# Changing a nanobody against acylphosphatase from *Glaciihabitans tibetensis*

Target, acylphosphatase (possibly one domain of it): MAKNPRREETIRVIRKHAVVRGQVQGSGFRYYTQTEAIRRGLRGYVRDSADGSIEVEVEGDDTTVEDLIDWLKVGPTWAKVEKVEVAERLPSGRPGFHIL

Starting nanobody: QVQLVESGGGLVQAGGSLRLACIASGRTFSSYDMAWFRQAPGKEREFVAAIPKFGGGTYYGESVKGRFTISRDNAKNTVYLQMNRLKPEDTAVYFCAAKDVSGGRSSGYRPESFWGQGTQVTVSS

Predicted starting complex, target first:
């Protein structure tokens, strides 16, 4: 097998803004998201929004950020995710993943 | 399909500790994601803690993080909630909940939720 799927040029830092819609507040969603982000070495934040959605910003390695976004589309067991709206943001470099 | 019975509630002074247990009957406990929720009079039901069937750690509500610990013993079909440094604000009925997640969520799977009857925890000042 002559495959080299991993090269140093494929590592990119990106930041994404996600709005998670559905029956998602009150399900532990923010705490699951923080735990999953920290596990992946990602930075950013999560908060409940007044309209019932959950706002997530996540920053880090591009592949790892995409994996977290894919996780948000399913969400924790106790939530029902209906839609995840994603937009690009500029990386900030701020450390940690915070519940606001 | 599964029945959940909570125990270990009671009256405790602020700063004290309680350990809740939830025993599952009917089916193998190891196939379920397990959680504790609580509800105080006049308030919405609140997420407390969760422990999935697969490894990957535990999840806590912000108000209990660092004070409560969820654990499970699959051999005894039991999930536990160790509650330390209890506050009057922790006063509530505590419910054990289960979902069978063996079918996953991404393929249209809709797991049924099972709930216990709850156990009262009262924290006096």
């Amino acid at each position: 097998m002559a495959k080299n799927p991993r090269r140093e040029e494929t590592i990119r830092v990106i930041r994404k803004h996600a709005v998670v819609r559905g029956q998602v507040q009150g399900s532990g969603f923010r705490y699951y998201t923080q735990t999953e982000a920290i596990r992946r070495g990602l930075r950013g934040y999560v908060r409940d929004s007044a309209d019932g959605s959950i706002e997530v910003e996540v920053e880090g390695d591009d592949t790892t950020v995409e994996d977290l976004i894919d996780w948000l589309k399913v969400g924790p067991t106790w939530a029902k995710v209906e839609k995840v709206e994603v937009a690009e943001r500029l990386p900030s470099g701020r450390p940690g993943f915070h519940i606001l | 399909q599964v029945q959940l019975v909570e125990s270990g509630g009671g009256l405790v002074q602020a700063g004290g500790s309680l350990r809740l247990a939830c025993i599952a009957s009917g089916r193998t406990f190891s196939s379920y994601d397990m959680a504790w929720f609580r509800q105080a009079p006049g308030k919405e039901r609140e997420f407390v803690a969760a422990i999935p069937k697969f490894g990957g750690g535990t999840y806590y509500g912000e108000s209990v993080k660092g004070r409560f610990t969820i654990s499970r013993d699959n051999a005894k079909n039991t999930v536990y909630l160790q509650m330390n440094r209890l506050k009057p604000e922790d006063t509530a009925v505590y419910f054990c909940a289960a979902k069978d997640v063996s079918g996953g969520r991404s393929s249209g799977y809709r797991p049924e939720s099972f709930w216990g009857q709850g156990t009262q925890v009262t924290v006096s000042s």

Every structure and every change in binding described here comes from a prediction model's own scoring; nothing was measured in a lab.

## 1. G56Y/A98Q/K99S

Does the G56Y/A98Q/K99S mutant outperform the parent, meaning the best binder so far, at binding? No, the two are predicted to perform alike. Residues are numbered sequentially along each chain. In the parent, K99 in CDR3 hydrogen-bonds through its side chain to the backbone of target T77 and packs on T77 and W78. S99 keeps the packing but loses the bond, and D33 no longer packs on T77. In CDR2, the backbone bond from G56 to target R39 passes to neighbouring G57, while Q98 touches W78 as lightly as A98 did. That handover may help to offset the losses. The parent stays as it was.

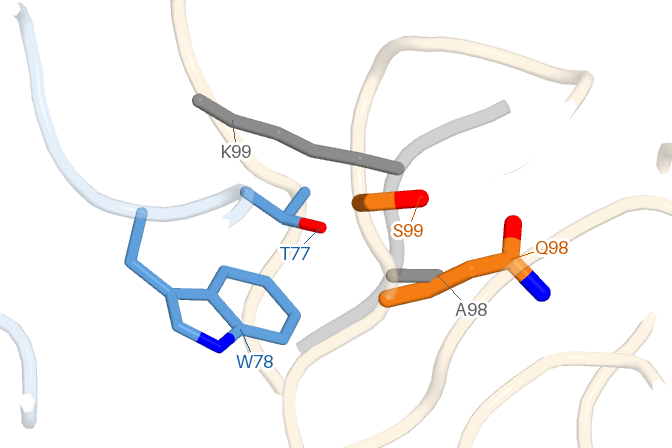
K99S and A98Q near target residues T77 and W78, with old side chains gray, new ones orange and the target blue. Dashes in these pictures mark polar contacts in a single prediction; some don't hold up in repeat predictions, and the text doesn't count them.

## 2. S113T

With respect to the target, does the S113T mutant of the binder bind more tightly than the parent? Yes, it is predicted to bind more tightly. S113, late in CDR3, only grazes target W78, whereas T113 packs against it, and D33 in CDR1 now packs there too. Threonine's extra methyl group probably offers the tryptophan more nonpolar surface. S113T joins the parent.

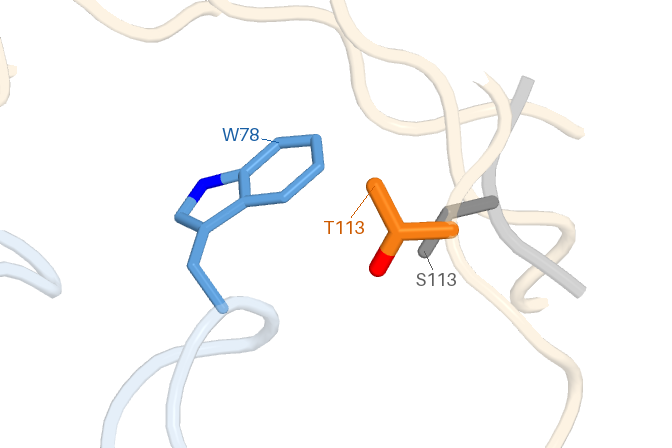
S113T near target residue W78.

## 3. G57N/K99I/R110K

Can you tell me, please, whether binding to the target gets worse or better with the G57N/K99I/R110K mutant? Worse, most likely, by the model's prediction. In the parent, G57 lightly touches target R39, K99 bonds to the backbone of T77 and packs on T77 and W78, and R110 in CDR3 brushes A79 and K80. The model finds no dependable placement for the mutant, so its new contacts can't be read. Isoleucine can't replace the lysine's hydrogen bond, which may contribute, but three mutations arrive together and none can be singled out. The parent is kept.

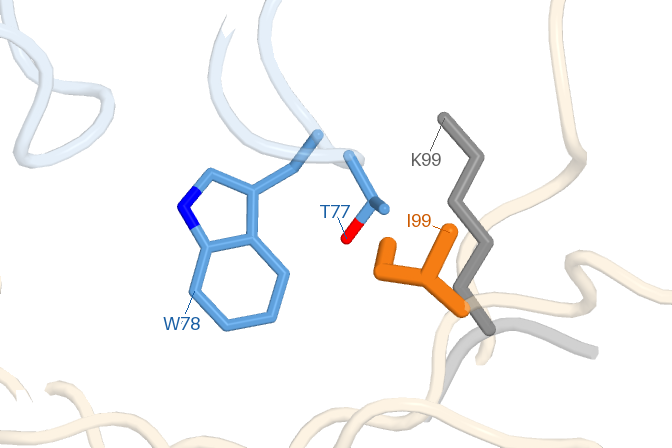
K99I near target residues T77 and W78.

## 4. Y59F

I need a binder at least as good as the parent. Does the Y59F mutant clear that bar? No, it is predicted to fall far short. Y59 in CDR2 packs on target Y32 and T35 and hydrogen-bonds to E36 and R39. Phenylalanine keeps the aromatic ring and loses only the hydroxyl, yet the model no longer settles on a binding pose. As this is a single mutation, the loss belongs to it, and the missing hydroxyl is the likely reason. Y59 stays.

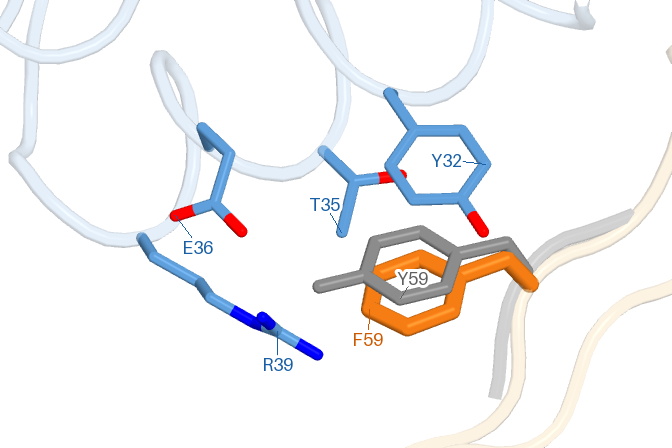
Y59F, laid onto the parent's pose, near target residues Y32, T35, E36 and R39.

## 5. A35L/Y59W/R110W

Does the A35L/Y59W/R110W mutant outperform the parent at binding? No, it is predicted to underperform badly. A35 in CDR1 packs on target W78, Y59 holds Y32, T35, E36 and R39, and R110 lightly touches A79 and K80. All three replacements are bulkier than what such contacts need, or differently shaped, and crowding is a plausible cause. With no reliable pose to inspect, the damage can't be divided among them. The parent is unchanged.

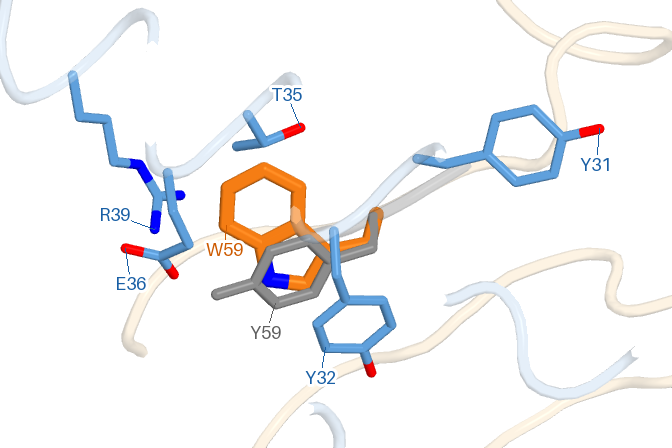
Y59W, laid onto the parent's pose, near target residues Y31, Y32, T35, E36 and R39.

## 6. G57N/Y59Q/A97L

With respect to the target, does the G57N/Y59Q/A97L mutant of the binder bind more tightly than the parent? No; binding is predicted to be far weaker. Q59 is polar but has no aromatic ring to replace the one that packs on target Y32 and T35, which may be part of the problem. A97, in CDR3, packs on W78, and leucine there is larger; G57 only skims R39. The mutant's pose is too uncertain to show which mutation matters most. The parent carries on.

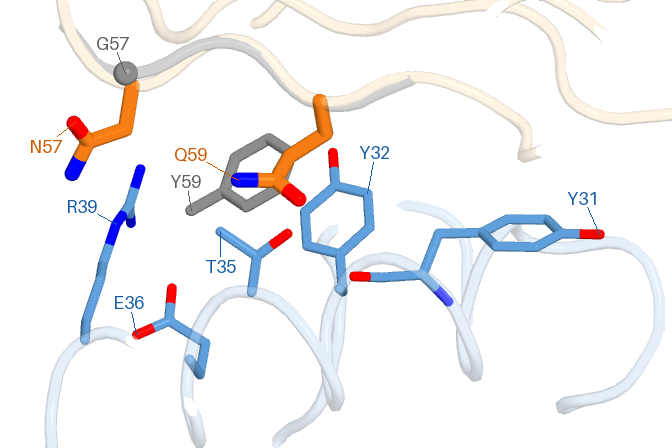
Y59Q and G57N, laid onto the parent's pose, near target residues Y31, Y32, T35, E36 and R39.

## 7. G57N/K99I/P111G

Can you tell me, please, whether binding to the target gets worse or better with the G57N/K99I/P111G mutant? Much worse, most likely, according to the prediction. K99 again stands to lose its bond to the backbone of target T77. P111 in CDR3 has no steady target contact, but glycine is far more flexible than proline and may loosen the loop. The model gives no trustworthy pose, so this remains a guess about a group of three. The parent stays.

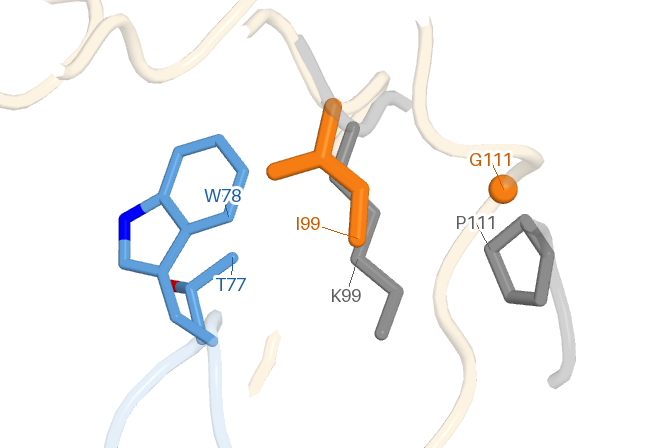
K99I and P111G near target residues T77 and W78.

## 8. Y59W

I need a binder at least as good as the parent. Does the Y59W mutant clear that bar? No, the prediction puts it far below. Here the tryptophan stands alone, so the loss is its own. It is aromatic, like the Y59 that packs on target Y32 and T35, but it is larger and lacks the hydroxyl that tyrosine brings to E36 and R39. Either difference could explain the result; the model's unsure placement doesn't say which. Y59 is retained.

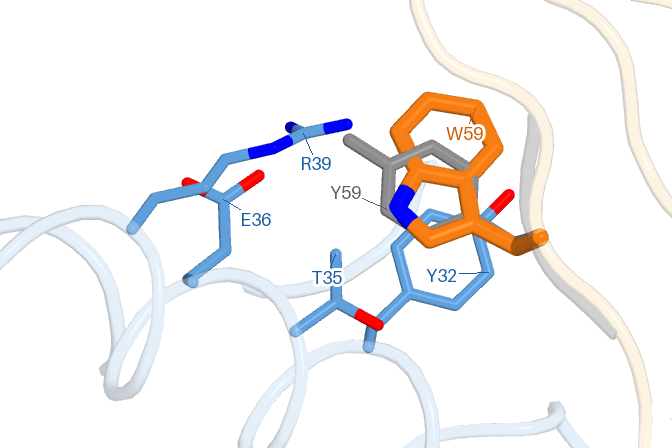
Y59W, laid onto the parent's pose, near target residues Y32, T35, E36 and R39.

## 9. K99I

Does the K99I mutant outperform the parent at binding? No, it is predicted to underperform by a wide margin. On its own, this mutation removes a side chain that bonds to the backbone of target T77 and packs on T77 and W78. The lost bond is a tempting explanation, but S99 lost it too, in a mutant that held level with its parent. The contacts therefore leave the size of this drop unexplained, and the mutant has no dependable pose to help. K99 remains for now.

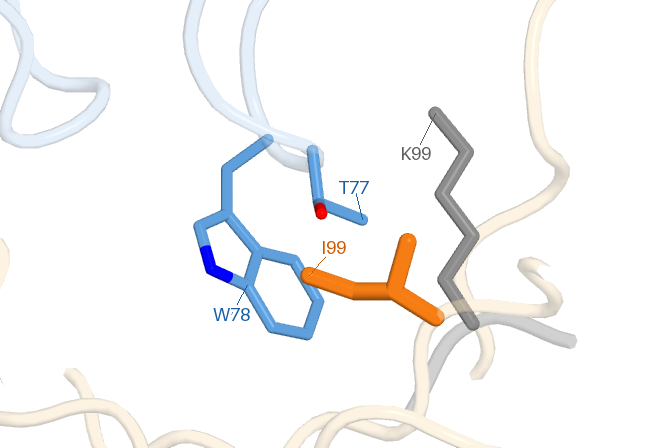
K99I, laid onto the parent's pose, near target residues T77 and W78.

## 10. D33Y/K99D/V101A

With respect to the target, does the D33Y/K99D/V101A mutant of the binder bind more tightly than the parent? No; binding is predicted to be much weaker. D33 hydrogen-bonds to target T77 and packs on T77 and W78, beside K99's own contacts with the same pair; V101 merely grazes T77. Tyrosine is much larger than aspartate and may not fit at 33. Since the pose is unreliable and the mutations come together, none can be blamed alone. The parent holds.

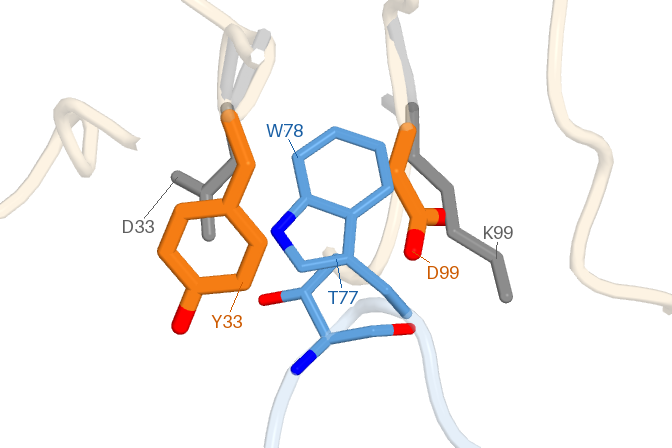
D33Y and K99D, laid onto the parent's pose, near target residues T77 and W78.

## 11. F54G/G57N/R110F

Can you tell me, please, whether binding to the target gets worse or better with the F54G/G57N/R110F mutant? Much better, most likely, in the model's view. R110 scarcely meets target A79 and K80, while F110 packs on both, probably because its ring offers a broad nonpolar face. In CDR2, residue 54 has no steady target contact before or after, N57 touches R39 as lightly as G57 did, and Y59 gives up its bond to R39 but keeps E36. The gain belongs to the trio, and all three mutations enter the parent.

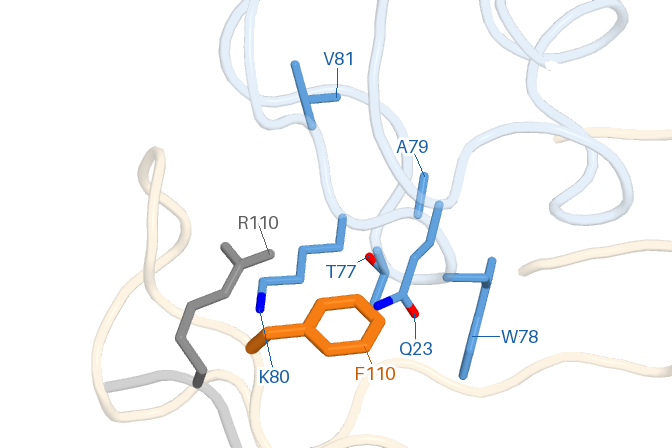
R110F near target residues Q23, T77, W78, A79, K80 and V81.

## 12. D33H/Y59D/R105Q

I need a binder at least as good as the parent. Does the D33H/Y59D/R105Q mutant clear that bar? No, it is predicted to fall far short. Y59 packs on target Y32 and T35 and bonds to E36; aspartate would put a negative charge near that glutamate, a likely source of repulsion. D33 serves T77 and W78, and R105 in CDR3 packs on V74 and T77 and bonds to the backbone of G75. All three sites change at once, and the pose is not credible enough to separate them. The parent stays.

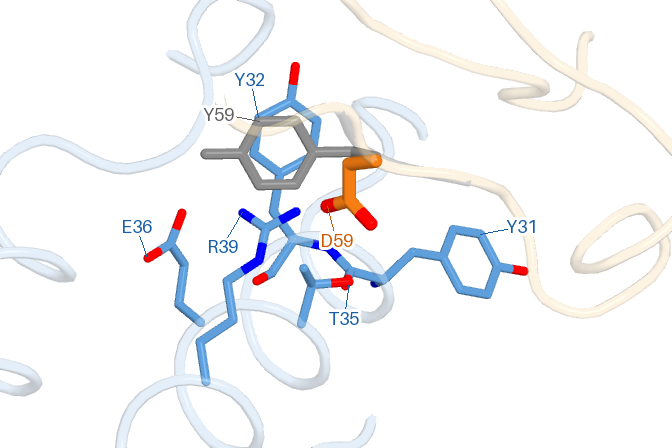
Y59D, laid onto the parent's pose, near target residues Y31, Y32, T35, E36 and R39.

## 13. N57T/Y59R/A98V

Does the N57T/Y59R/A98V mutant outperform the parent at binding? No, a large loss is predicted. N57 and A98 each make only slight contact, with target R39 and W78 respectively, whereas Y59 packs on Y32 and T35 and bonds to E36. Arginine brings a positive charge close to R39, which may be unwelcome. The uncertain pose leaves the three mutations entangled. Nothing is carried forward.

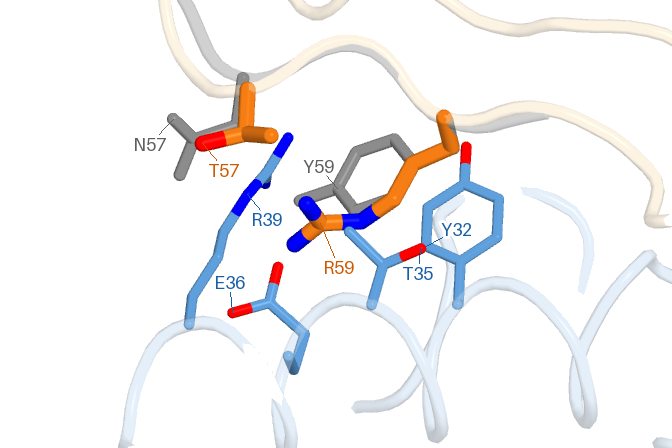
Y59R and N57T, laid onto the parent's pose, near target residues Y32, T35, E36 and R39.

## 14. P52D/K99I/F110K

With respect to the target, does the P52D/K99I/F110K mutant of the binder bind more tightly than the parent? Yes, it is predicted to bind more tightly. I99 loses the lysine's bond but still packs on target T77 and W78, as a nonpolar side chain plausibly can. K110 packs on W78, A79 and K80, despite sharing K80's charge. N57 and Y59 now bond to R39, and S107 bonds to the backbone of K73. Residue 52, in CDR2, makes no steady target contact either way. The three mutations share the credit and join the parent.

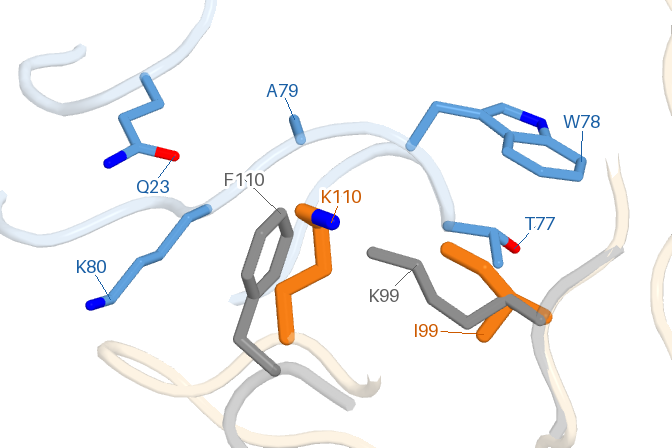
F110K and K99I near target residues Q23, T77, W78, A79 and K80.

## 15. I99V/S107G/K110R

Can you tell me, please, whether binding to the target gets worse or better with the I99V/S107G/K110R mutant? Worse, most likely, the model predicts. V99 still packs on target T77 and W78. G107, having no side chain, can't make S107's bonds to the backbone of K73 and V81, a probable part of the loss. G108 also drops its backbone-to-backbone bond with V81, and R110 packs only on K80, where K110 also reached W78 and A79. A50 gains packing on W78. The parent is kept.

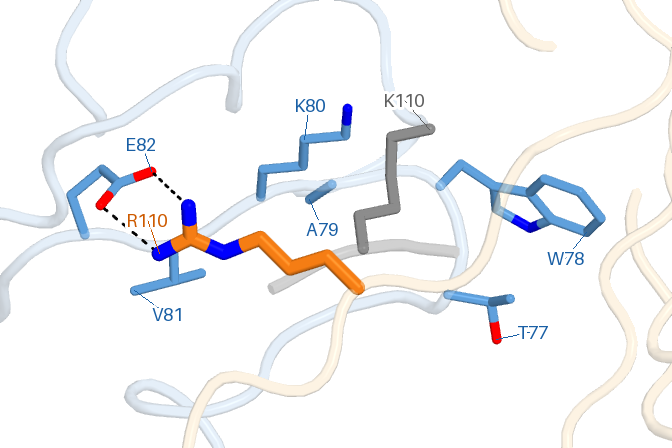
K110R near target residues T77, W78, A79, K80, V81 and E82.

## 16. I99W/G108D/Y109D

I need a binder at least as good as the parent. Does the I99W/G108D/Y109D mutant clear that bar? No, it is predicted to land far below. W99 still packs on target T77 and W78, but its bulk may push neighbours aside: D33 leaves T77, A97 leaves W78, and R105 loses its bond to the backbone of P76. D108 lacks G108's backbone bond with V81, and D109 loses a faint touch on K80. New contacts from F47, A50 and K110 don't make up for this. The parent remains.

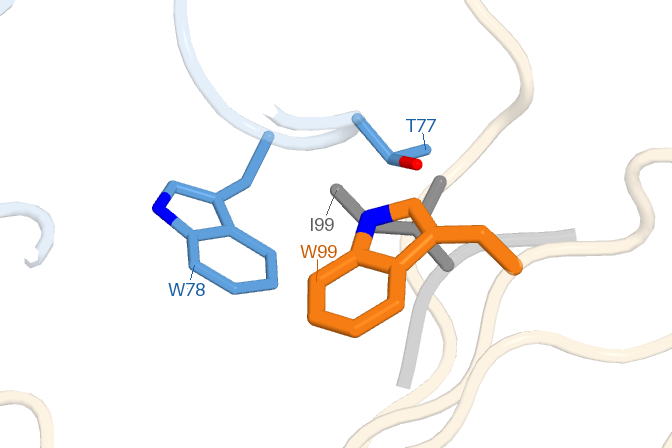
I99W near target residues T77 and W78.

## 17. T58P/S106R/Y109L

Does the T58P/S106R/Y109L mutant outperform the parent at binding? No, it is predicted to underperform greatly. T58 in CDR2 makes a backbone hydrogen bond to target R39; P58 loses it, and N57 stops packing on R39. Proline's rigid ring may reshape the backbone here. R106 and L109 touch the target about as lightly as their predecessors, near V74 and near A79 and K80. T58P looks the likeliest culprit, though it isn't tested alone. The parent stands.

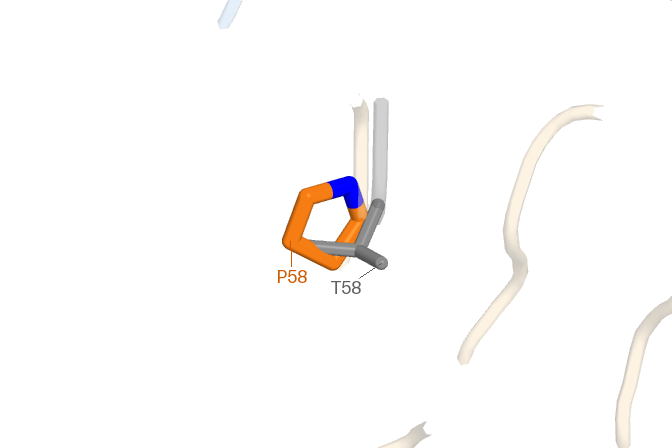
T58P, with no target residue close enough to be drawn.

## 18. A50K/T58D/I99F

With respect to the target, does the A50K/T58D/I99F mutant of the binder bind more tightly than the parent? No; binding is predicted to be far weaker. A50 in CDR2 packs on target Y32, and a long, charged lysine may not suit so close a contact. T58 supplies the backbone bond to R39, and I99 packs on T77 and W78. The model offers no firm pose, so the fault can't be assigned. The parent is unchanged.

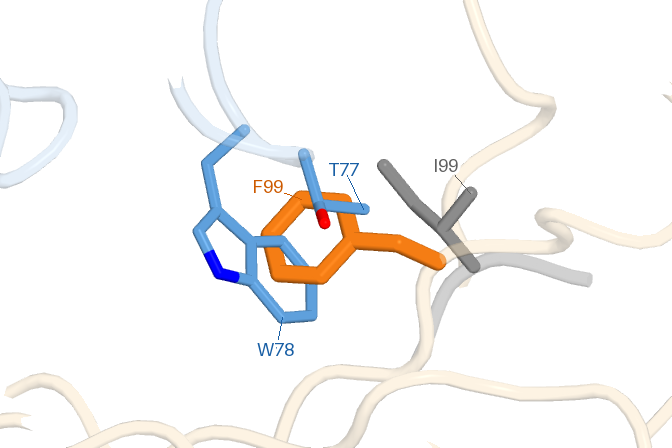
I99F, laid onto the parent's pose, near target residues T77 and W78.

## What does this target want from a binder?

The best design overall is the P52D/K99I/F110K mutant. Relative to the start it carries P52D, F54G, G57N, K99I, R110K and S113T, and its predicted binding is far better.

Final nanobody: QVQLVESGGGLVQAGGSLRLACIASGRTFSSYDMAWFRQAPGKEREFVAAIDKGGGNTYYGESVKGRFTISRDNAKNTVYLQMNRLKPEDTAVYFCAAIDVSGGRSSGYKPETFWGQGTQVTVSS

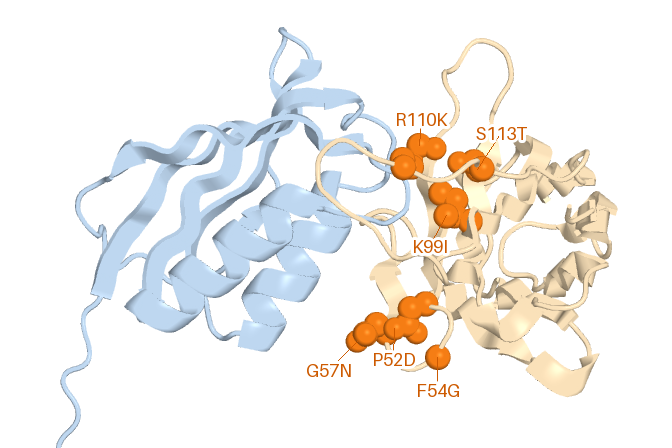
The whole final complex, target pale blue and binder pale orange, with the side chains that differ from the start as orange spheres.

The predictions favor a tyrosine at 59 above all. It joins aromatic packing on target Y32 to hydrogen bonds with E36 and R39. F and W each fail there alone, and Q, D and R fail in company. Beside it, N57 and the backbone of T58 hold R39, and proline at 58 is best avoided.

Target W78 wants a close, mostly nonpolar surround: A35, F37, A97, I99 and T113 all pack on it. Only S113T is shown to help by itself; the larger side chains tried at 35 and 97 came in losing groups. D33 adds a hydrogen bond to T77, and both groups that replaced it lost.

Position 99 teaches caution. Isoleucine alone is predicted to hurt badly, yet it sits in the best design. The mutant with G57N, K99I and R110K lost to its parent, and the best design differs from that mutant only by P52D and F54G. Those two residues touch nothing on the target steadily, so their benefit is probably indirect, and the contacts don't explain it.

At 110, side chains that pack well on A79 and K80 are favored: F and K appear in winning groups, while W and a return to R appear in losing ones. Nearby, R105, S107 and G108 bond to the target's backbone between K73 and V81, and are better left alone.